Shaping a minibinder against a PqqD family protein

The target is a PqqD family protein from Acholeplasma, or possibly one domain of it: MKLKKDYILKTVAGEHIVVPIGVEATKFHGMITLNETGKFLFENLKEETTEEILIMKLLESYDVTPSRAKTDVDKFLGLLKKHNLFDN

The starting binder has 81 residues: NNANPVPAADRLALASYRSMIKNLKNYADDPEFVYKQFSIILALLKQDIQGAKAEGESGELLRELEQIYDRAFRLREAALQ

Modelled complex:
């Protein structure tokens, strides 16, 4: 999976916001906000990756179970897919 | 020369704000969504304006950001109507 290049992450007033720029701003359908786990996962999407790699990165960085890490990654990817943030 | 021409990256940010504001007009049937999205835009603009002032920016970029802020604020308040 590969993130569209015209999205950046900004933190404003303690919230992490996925902001469209350029062409993606012309297709704007609303901005999403991310919690700390979502921010971490978004930062790890700068390169093409897989769900399995994202889960491993969560397990390496946080004290969570594999089942919880998979649930968190699935929720995150579902949110980004709903908002069309992936190339394809 | 215009002593402080707006850099290309900042022109992209200005155009991106204007595009988002324009597109929110398509969501007039969901005023709570519109209000929330404008509130996010205003927070982002406030951060950019504060950053520009902290860098000593007093030129066209700051004026355009402030104009966009004022427009977004009026449109957000109108969404409550």
């Amino acid at each position: 999976m590969k993130l569209k290049k015209d999205y950046i992450l900004k933190t404003v007033a303690g919230e992490h916001i996925v902001v469209p720029i350029g062409v993606e701003a012309t297709k704007f359908h609303g901005m999403i906000t991310l919690n700390e786990t979502g921010k971490f996962l978004f930062e790890n999407l700068k390169e093409e990756t897989t769900e399995e790699i994202l889960i491993m990165k969560l397990l390496e960085s946080y004290d969570v179970t594999p089942s919880r890490a998979k649930t968190d990654v699935d929720k995150f990817l579902g949110l980004l897919k709903k908002h069309n943030l992936f190339d394809n | 020369n215009n002593a402080n021409p707006v850099p290309a990256a900042d022109r992209l940010a200005l155009a991106s704000y204007r595009s988002m504001i324009k597109n929110l007009k398509n969501y007039a049937d969901d005023p709570e969504f519109v209000y929330k999205q404008f509130s996010i835009i205003l927070a982002l603009l406030k951060q950019d304006i504060q950053g520009a002032k902290a860098e000593g920016e007093s030129g066209e970029l700051l004026r355009e950001l402030e104009q966009i802020y004022d427009r977004a604020f009026r449109l957000r308040e109108a969404a409550l109507q």

The site has two neighbouring parts. Strands of the target present K10, T11 and the nonpolar V12, I17, V19 and P20. Beside them, a stretch from I21 to M31 loops through a short helix at A25 and T26, offering backbone groups and the side chains of F28, H29 and M31. The binder's first helix follows this stretch, while its second runs from target G30 across the strands.

All structures and outcomes here are computed predictions, with no binding experiment behind them. Each variant is made from the best design so far and compared with it, and its substitutions carry forward only if it does better.

We begin with S19L, in the first helix, where serine rests against target A25 and T26. If S19L is engineered into this binder, the target is predicted to find it a looser partner. Leucine touches the same residues, and binder N23 even gains a hydrogen bond to the backbone of target A25, so the contacts do not explain the loss.

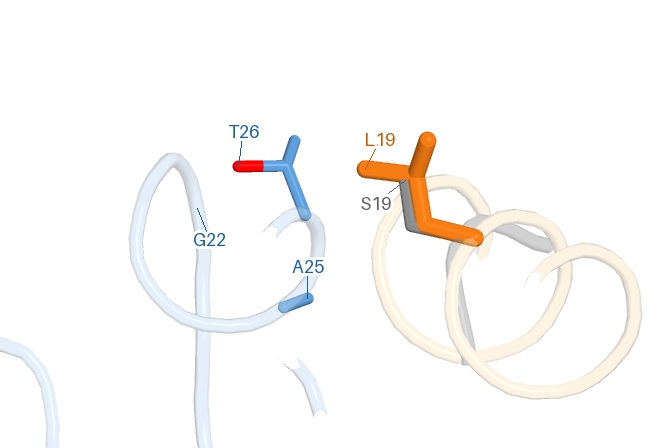
S19L beside target G22, A25 and T26, with the old side chain in gray, the new one in orange and target residues in blue. These views use one predicted model apiece and draw its polar contacts as dashes; only those that persist from model to model count as bonds in the text.

The next variant combines S16N, Q37M and A43V. Binder S16 touches target I21 and hydrogen-bonds to the G22 backbone, Q37 touches target G30 and bonds to the M31 backbone, and A43 meets target V12. The prediction classes this variant as strongly affinity-reducing. It cannot be placed reliably on the target. Methionine cannot replace glutamine's hydrogen bonding, which is one possible cause among the three changes.

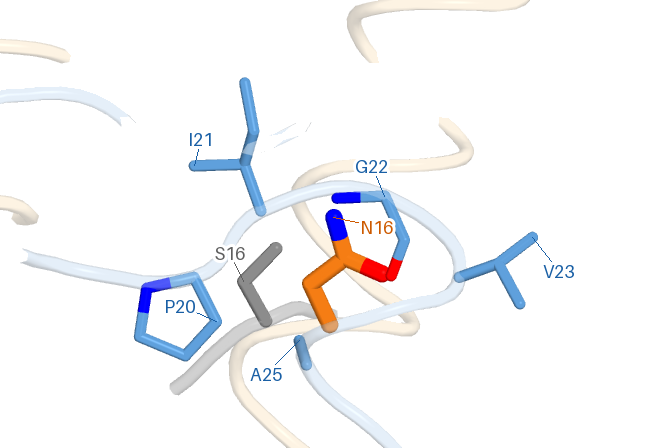
S16N with target P20, I21, G22, V23 and A25.

L44F, Q47H and D48P all fall in the second helix. L44 sits among target K10, V12, V19 and M31, Q47 touches target V12 and bonds to the T11 backbone, and D48 forms a salt bridge with target K10. These substitutions severely compromise predicted affinity. No dependable bound arrangement emerges. Proline may disrupt the helix, and phenylalanine may crowd the space that leucine fills.

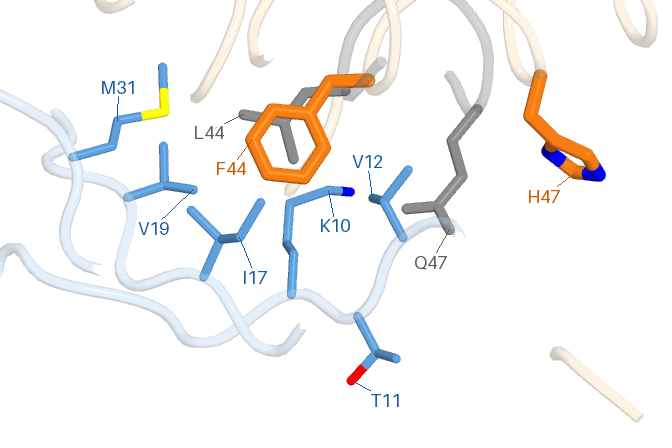
L44F and Q47H with target K10, T11, V12, I17, V19 and M31.

Now S19L is joined by N23Y and F33N. S19 lies on target A25 and T26, N23 touches target F28 and bonds to the T26 backbone, and F33 covers target G30. When these enter the best design so far, modelled binding declines sharply. L19 keeps serine's partners, while Y23 touches target F28 and H29 without the backbone bond. N33 makes no lasting contact, and binder L44 leaves target M31. These losses plausibly outweigh new contacts at binder S16 and Q37, though no single substitution can be blamed.

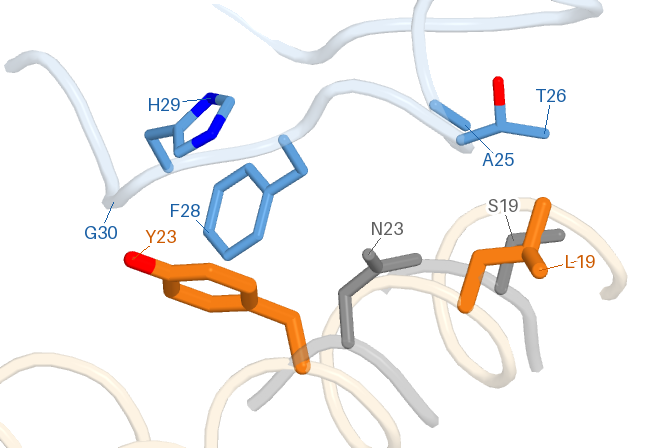
N23Y and S19L with target A25, T26, F28, H29 and G30.

L24V shortens a side chain in the first helix that leans on target F28. In the model, this variant behaves as a compromised binder. Valine still reaches F28, so any explanation is tentative: being shorter and branched near the backbone, it may cover the ring less well, and it generally suits a helix less than leucine does.

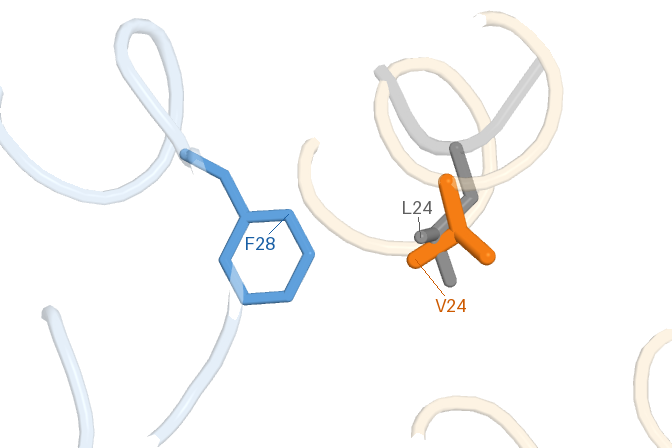
L24V beside target F28.

L24Y replaces that same leucine, the neighbour of target F28, with an aromatic residue. Computed affinity following L24Y turns out lower. Tyrosine finds no stable partner, and contacts shift along the helix. Binder S19 loses target A25 and binder M20 loses target P20 and M31, which binder S16 and Y17 pick up, respectively. The ring seems to fit poorly and displace the helix.

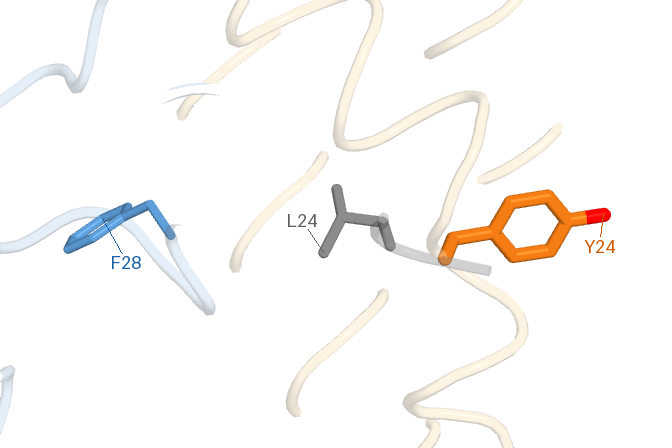
L24Y beside target F28.

S19M, Q37W and A43Y enlarge the serine on target A25 and T26, the glutamine at target G30 and M31, and the alanine on target V12. With these built in, the target is expected to find the binder a far looser partner. The bound position is too uncertain to read. Added bulk and removal of the glutamine's backbone bond are both reasonable suspects.

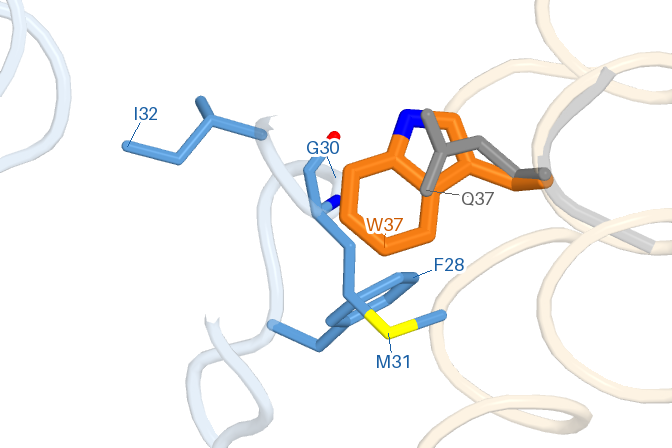
Q37W, laid onto the earlier design's pose, with target F28, G30, M31 and I32.

Consider L12I, I40M and A54R. L12, in the binder's opening loop, touches target G22. In the second helix, I40 lies against target I17 and M31, while A54 has no regular partner on the target. The predicted classification is affinity-enhancing, and this becomes the best design so far. I12 now meets target V19, M40 keeps both of isoleucine's partners, and R54 stays out of steady contact. Binder L44 gains target I17 as binder I41 eases off target M31. A better fit against the nonpolar strands is a likely reason, but we cannot divide the credit.

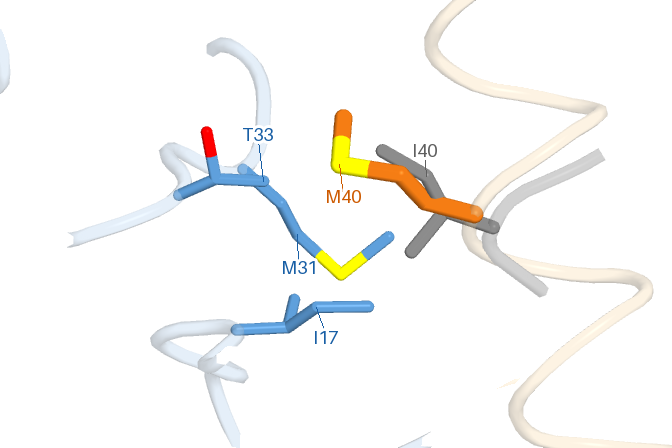
I40M with target I17, M31 and T33.

On this new background come F33L, M40V and I41D. F33 covers target G30, M40 spans target I17 and M31, and I41 only grazes that M31. The combination greatly weakens predicted affinity. The model settles on no trustworthy complex. A charge beside a nonpolar patch could be costly, as could shortening two hydrophobic side chains.

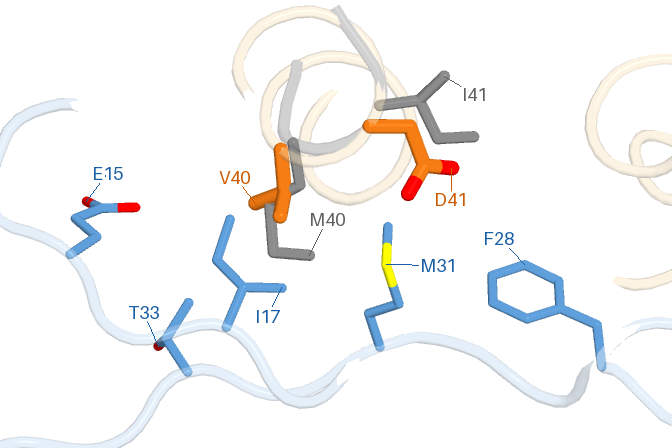
M40V and I41D, laid onto the earlier design's pose, with target E15, I17, F28, M31 and T33.

Y27L, Q37I and Q47M put nonpolar side chains in place of residues that hydrogen-bond, respectively, to target H29, the target M31 backbone and the target T11 backbone. When they are introduced, computed binding falls steeply. New contacts cannot be assigned with confidence. None of the replacements can make those bonds, which may be the cause, although the bonds need not matter equally.

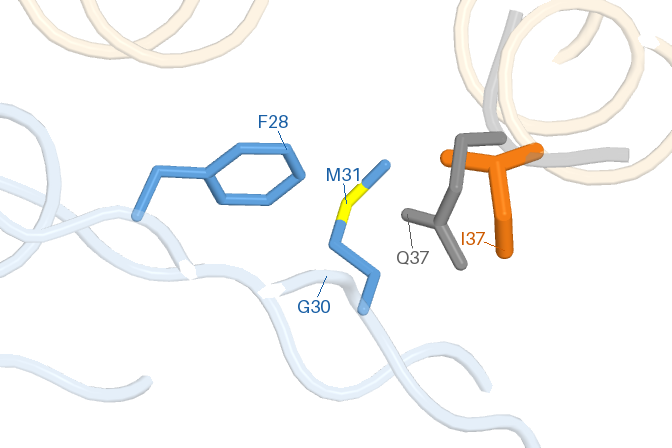
Q37I, laid onto the earlier design's pose, with target F28, G30 and M31.

Next are S16A, I41T and L44T. At this stage S16 only brushes the target around G22, and I41 brushes target M31, whereas L44 nestles among target K10, V12, I17, V19 and M31. The variant is modelled as a badly compromised binder. It has no convincing placement. A small polar residue at the well-surrounded position 44 is the natural suspect, but that change is not isolated.

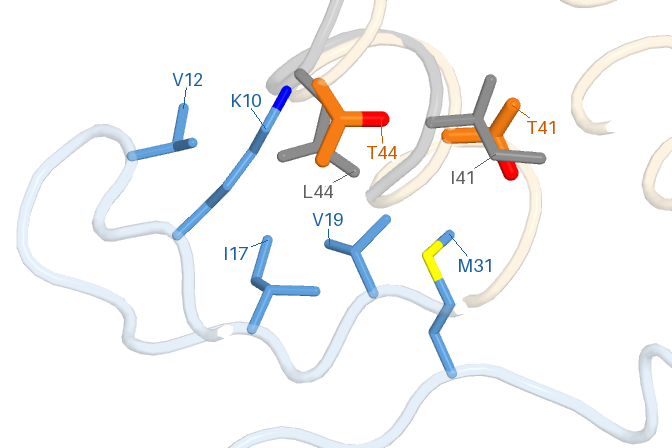
L44T and I41T with target K10, V12, I17, V19 and M31.

Y27V removes a tyrosine in the first helix that both rests on target H29 and hydrogen-bonds to it. Predicted affinity turns out about unchanged, so tyrosine stays. Valine has no consistent contact, while binder I12 gains target K10 and binder N23 bonds to the target A25 backbone. Either the H29 contact is worth little or these gains offset it.

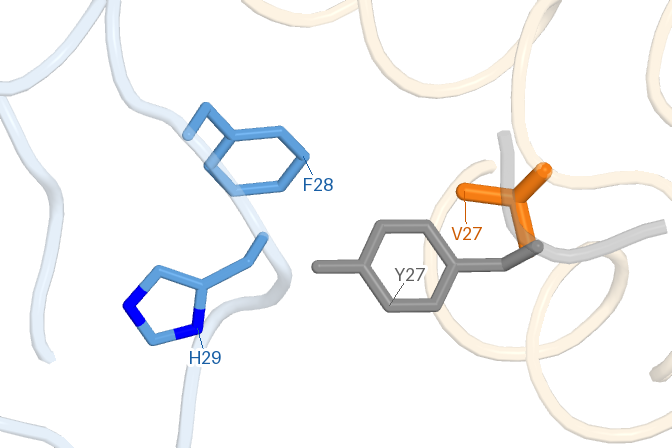
Y27V with target F28 and H29.

Take S19H, M40Q and Q47Y together. S19 touches target A25, M40 lies on target I17 and M31, and Q47 meets target V12 and the T11 backbone. The target is predicted to find this variant a looser partner. H19 adds target T26, Q40 trades target M31 for a hydrogen bond to target T33, and Y47 keeps V12 but loses the backbone bond. Elsewhere binder D10, I12 and A43 lose contacts with the strands, while S16, N23 and D48 gain contacts, the last a salt bridge. The new polar pairings apparently do not repay what is lost.

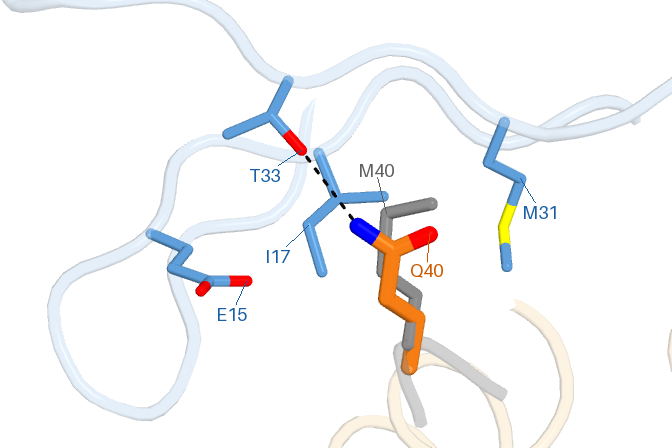
M40Q with target E15, I17, M31 and T33.

S19A, L24I and Q37V alter the serine on target A25, the leucine on target F28, and the glutamine that touches target G30 and M31 and bonds to the latter's backbone. The computed classification is strongly affinity-reducing. A19 and I24 keep their partners, with A19 adding target T26, but V37 touches only target F28. Binder Y27 loses its hydrogen bond and L44 loses target I17, despite gains at binder M20 and I41. Every variant replacing Q37 has fared much worse, which suggests that its backbone bond matters, though it never changes alone.

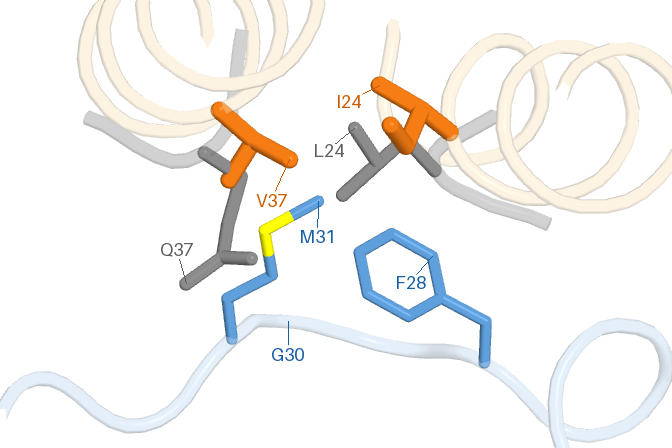
Q37V and L24I with target F28, G30 and M31.

S16D changes a serine early in the first helix that only skims target P20, I21, G22 and A25. The substitution boosts predicted affinity and is carried forward. Aspartate settles against target I21 and A25 and hydrogen-bonds to the G22 backbone, while binder M20 gains target V19. A carboxylate is a good acceptor for a backbone NH, so it probably fastens this end of the helix to the target's loop. Here the credit belongs to one substitution.

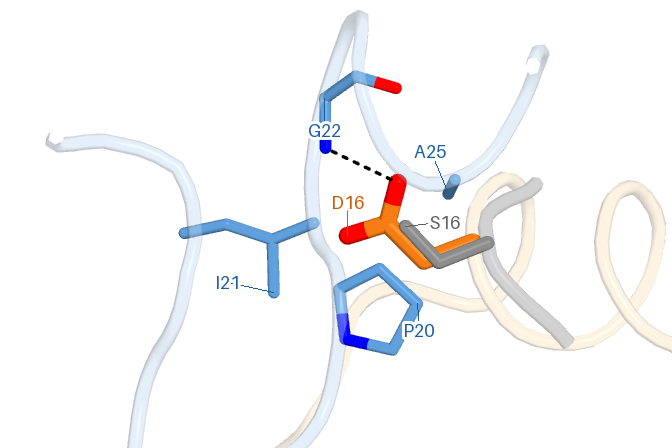
S16D with target P20, I21, G22 and A25.

D10N and R11H, in the opening loop, come with L24M. D10 makes a backbone hydrogen bond with target K10, R11 lightly touches that lysine, and L24 meets target F28. When these enter the best design so far, modelled binding holds roughly steady, and they are not kept. N10 retains the bond, H11 grazes target I8 and I21, and M24 stays on F28, though binder F33 slips off target G30. A backbone bond can survive a change of side chain, and flexible methionine seems a workable stand-in for leucine.

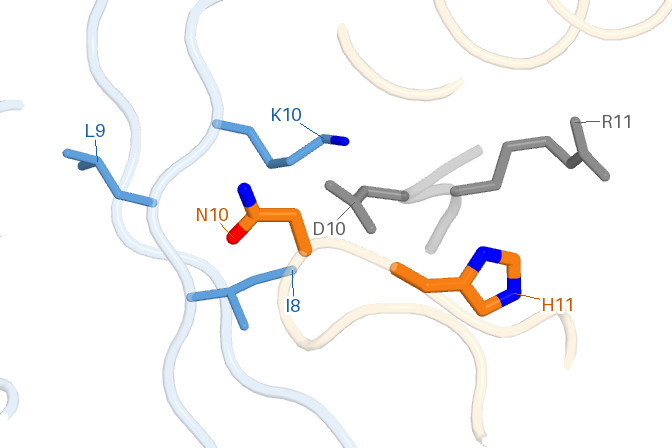
D10N and R11H, with the old binder laid onto the new pose, near target I8, L9 and K10.

R11K, S19L and N23R replace the arginine near target K10, the serine on target A25, and the asparagine at target T26 and F28. In the prediction this variant behaves much like the best design so far, which stands. K11 skims target I8 and I21, L19 covers target A25 and T26, and R23 lies on target F28 and bonds to its backbone. Binder Y27 loses its bond to target H29. Since S19L alone was unfavorable earlier, its companions or the changed background may compensate.

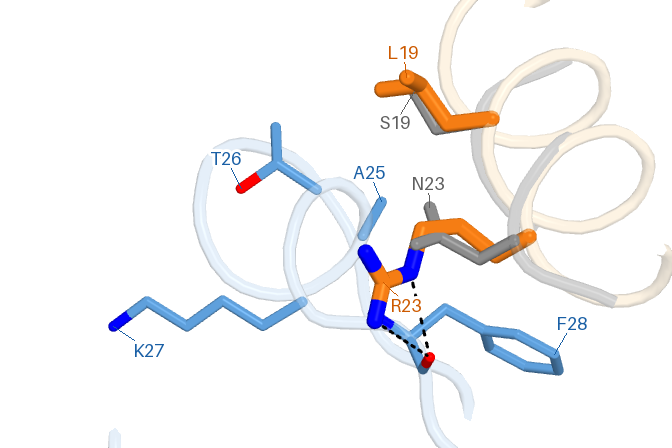
N23R and S19L with target A25, T26, K27 and F28.

L24Y returns with F33L and I41V. The original residues touch target F28, G30 and, faintly, M31. Expected affinity following these substitutions turns out lower. Neither Y24 nor L33 holds a contact, and V41 remains marginal. Binder N26 reaches target F28 and H29 and S19 adds target T26, while Y27 loses its hydrogen bond. Tyrosine again fails to settle on F28, which probably contributes.

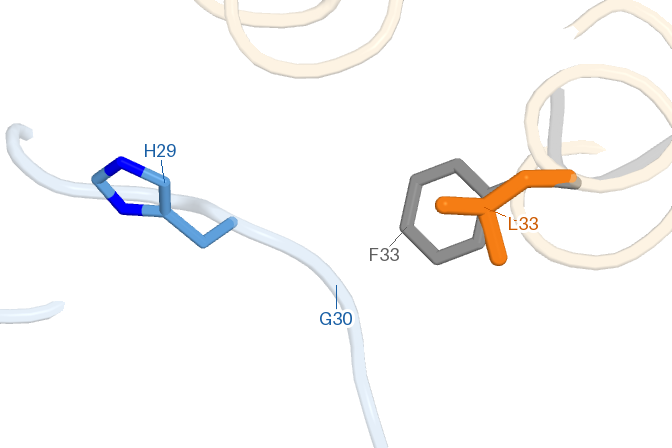
F33L with target H29 and G30.

A43M lengthens the alanine in the second helix that faces target V12. If it is engineered in, the target is predicted to find an essentially unchanged partner, so alanine remains. Methionine touches target V12 and E15, but binder L44 loses V12. The longer side chain may simply take over its neighbour's contact.

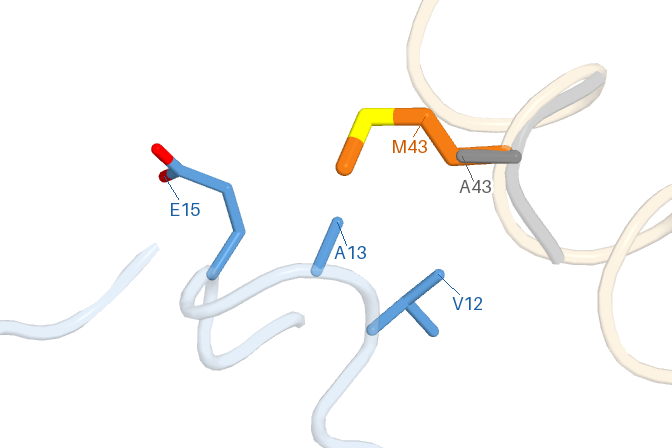
A43M with target V12, A13 and E15.

The best design overall carries L12I, S16D, I40M and A54R. It is predicted to bind far better than the start, with a confidently modelled interface: NNANPVPAADRIALADYRSMIKNLKNYADDPEFVYKQFSMILALLKQDIQGAKREGESGELLRELEQIYDRAFRLREAALQ

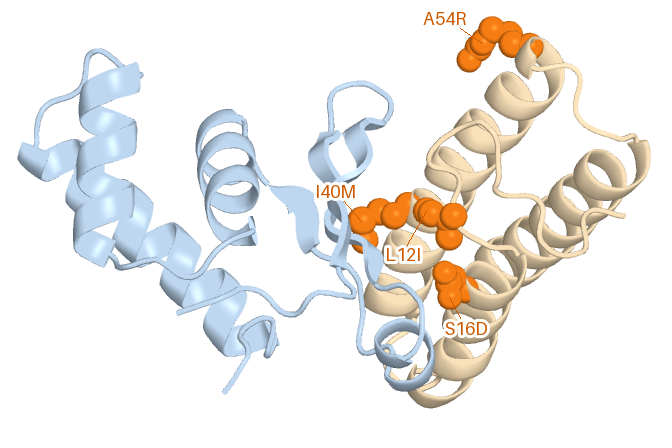
The final complex, with the target in pale blue, the binder in pale orange and side chains that differ from the start as orange spheres.

What does this target want? The predictions favor a hydrophobic centre in which binder M20, M40 and L44 cover target V12, I17, V19, P20 and M31, with binder I12 alongside. M20 is never varied, and I12 and M40 arrive together with R54, so their individual roles are inferred from contacts. Against target F28, binder position 24 favors leucine and appears to accept methionine, while valine and tyrosine each do worse. Binder F33 covers target G30, and its replacements appear only in poorer combinations.

Around that centre, the predictions favor polar side chains that bond to the target's backbone: binder D16 to G22, N23 to T26, Q37 to M31 and Q47 to T11. The evidence is most direct for aspartate at 16, and arginine at 23 seems able to supply an alternative bond. Binder positions 10, 11, 27 and 43 tolerate some change without benefit. The predictions argue against replacing Q37 or Q47, putting short or polar residues at 40 and 44, or adding a charge at 41 or a proline in the second helix, although all these warnings come from combined substitutions. Overall, they favor close nonpolar packing bordered by backbone hydrogen bonds over extra bulk.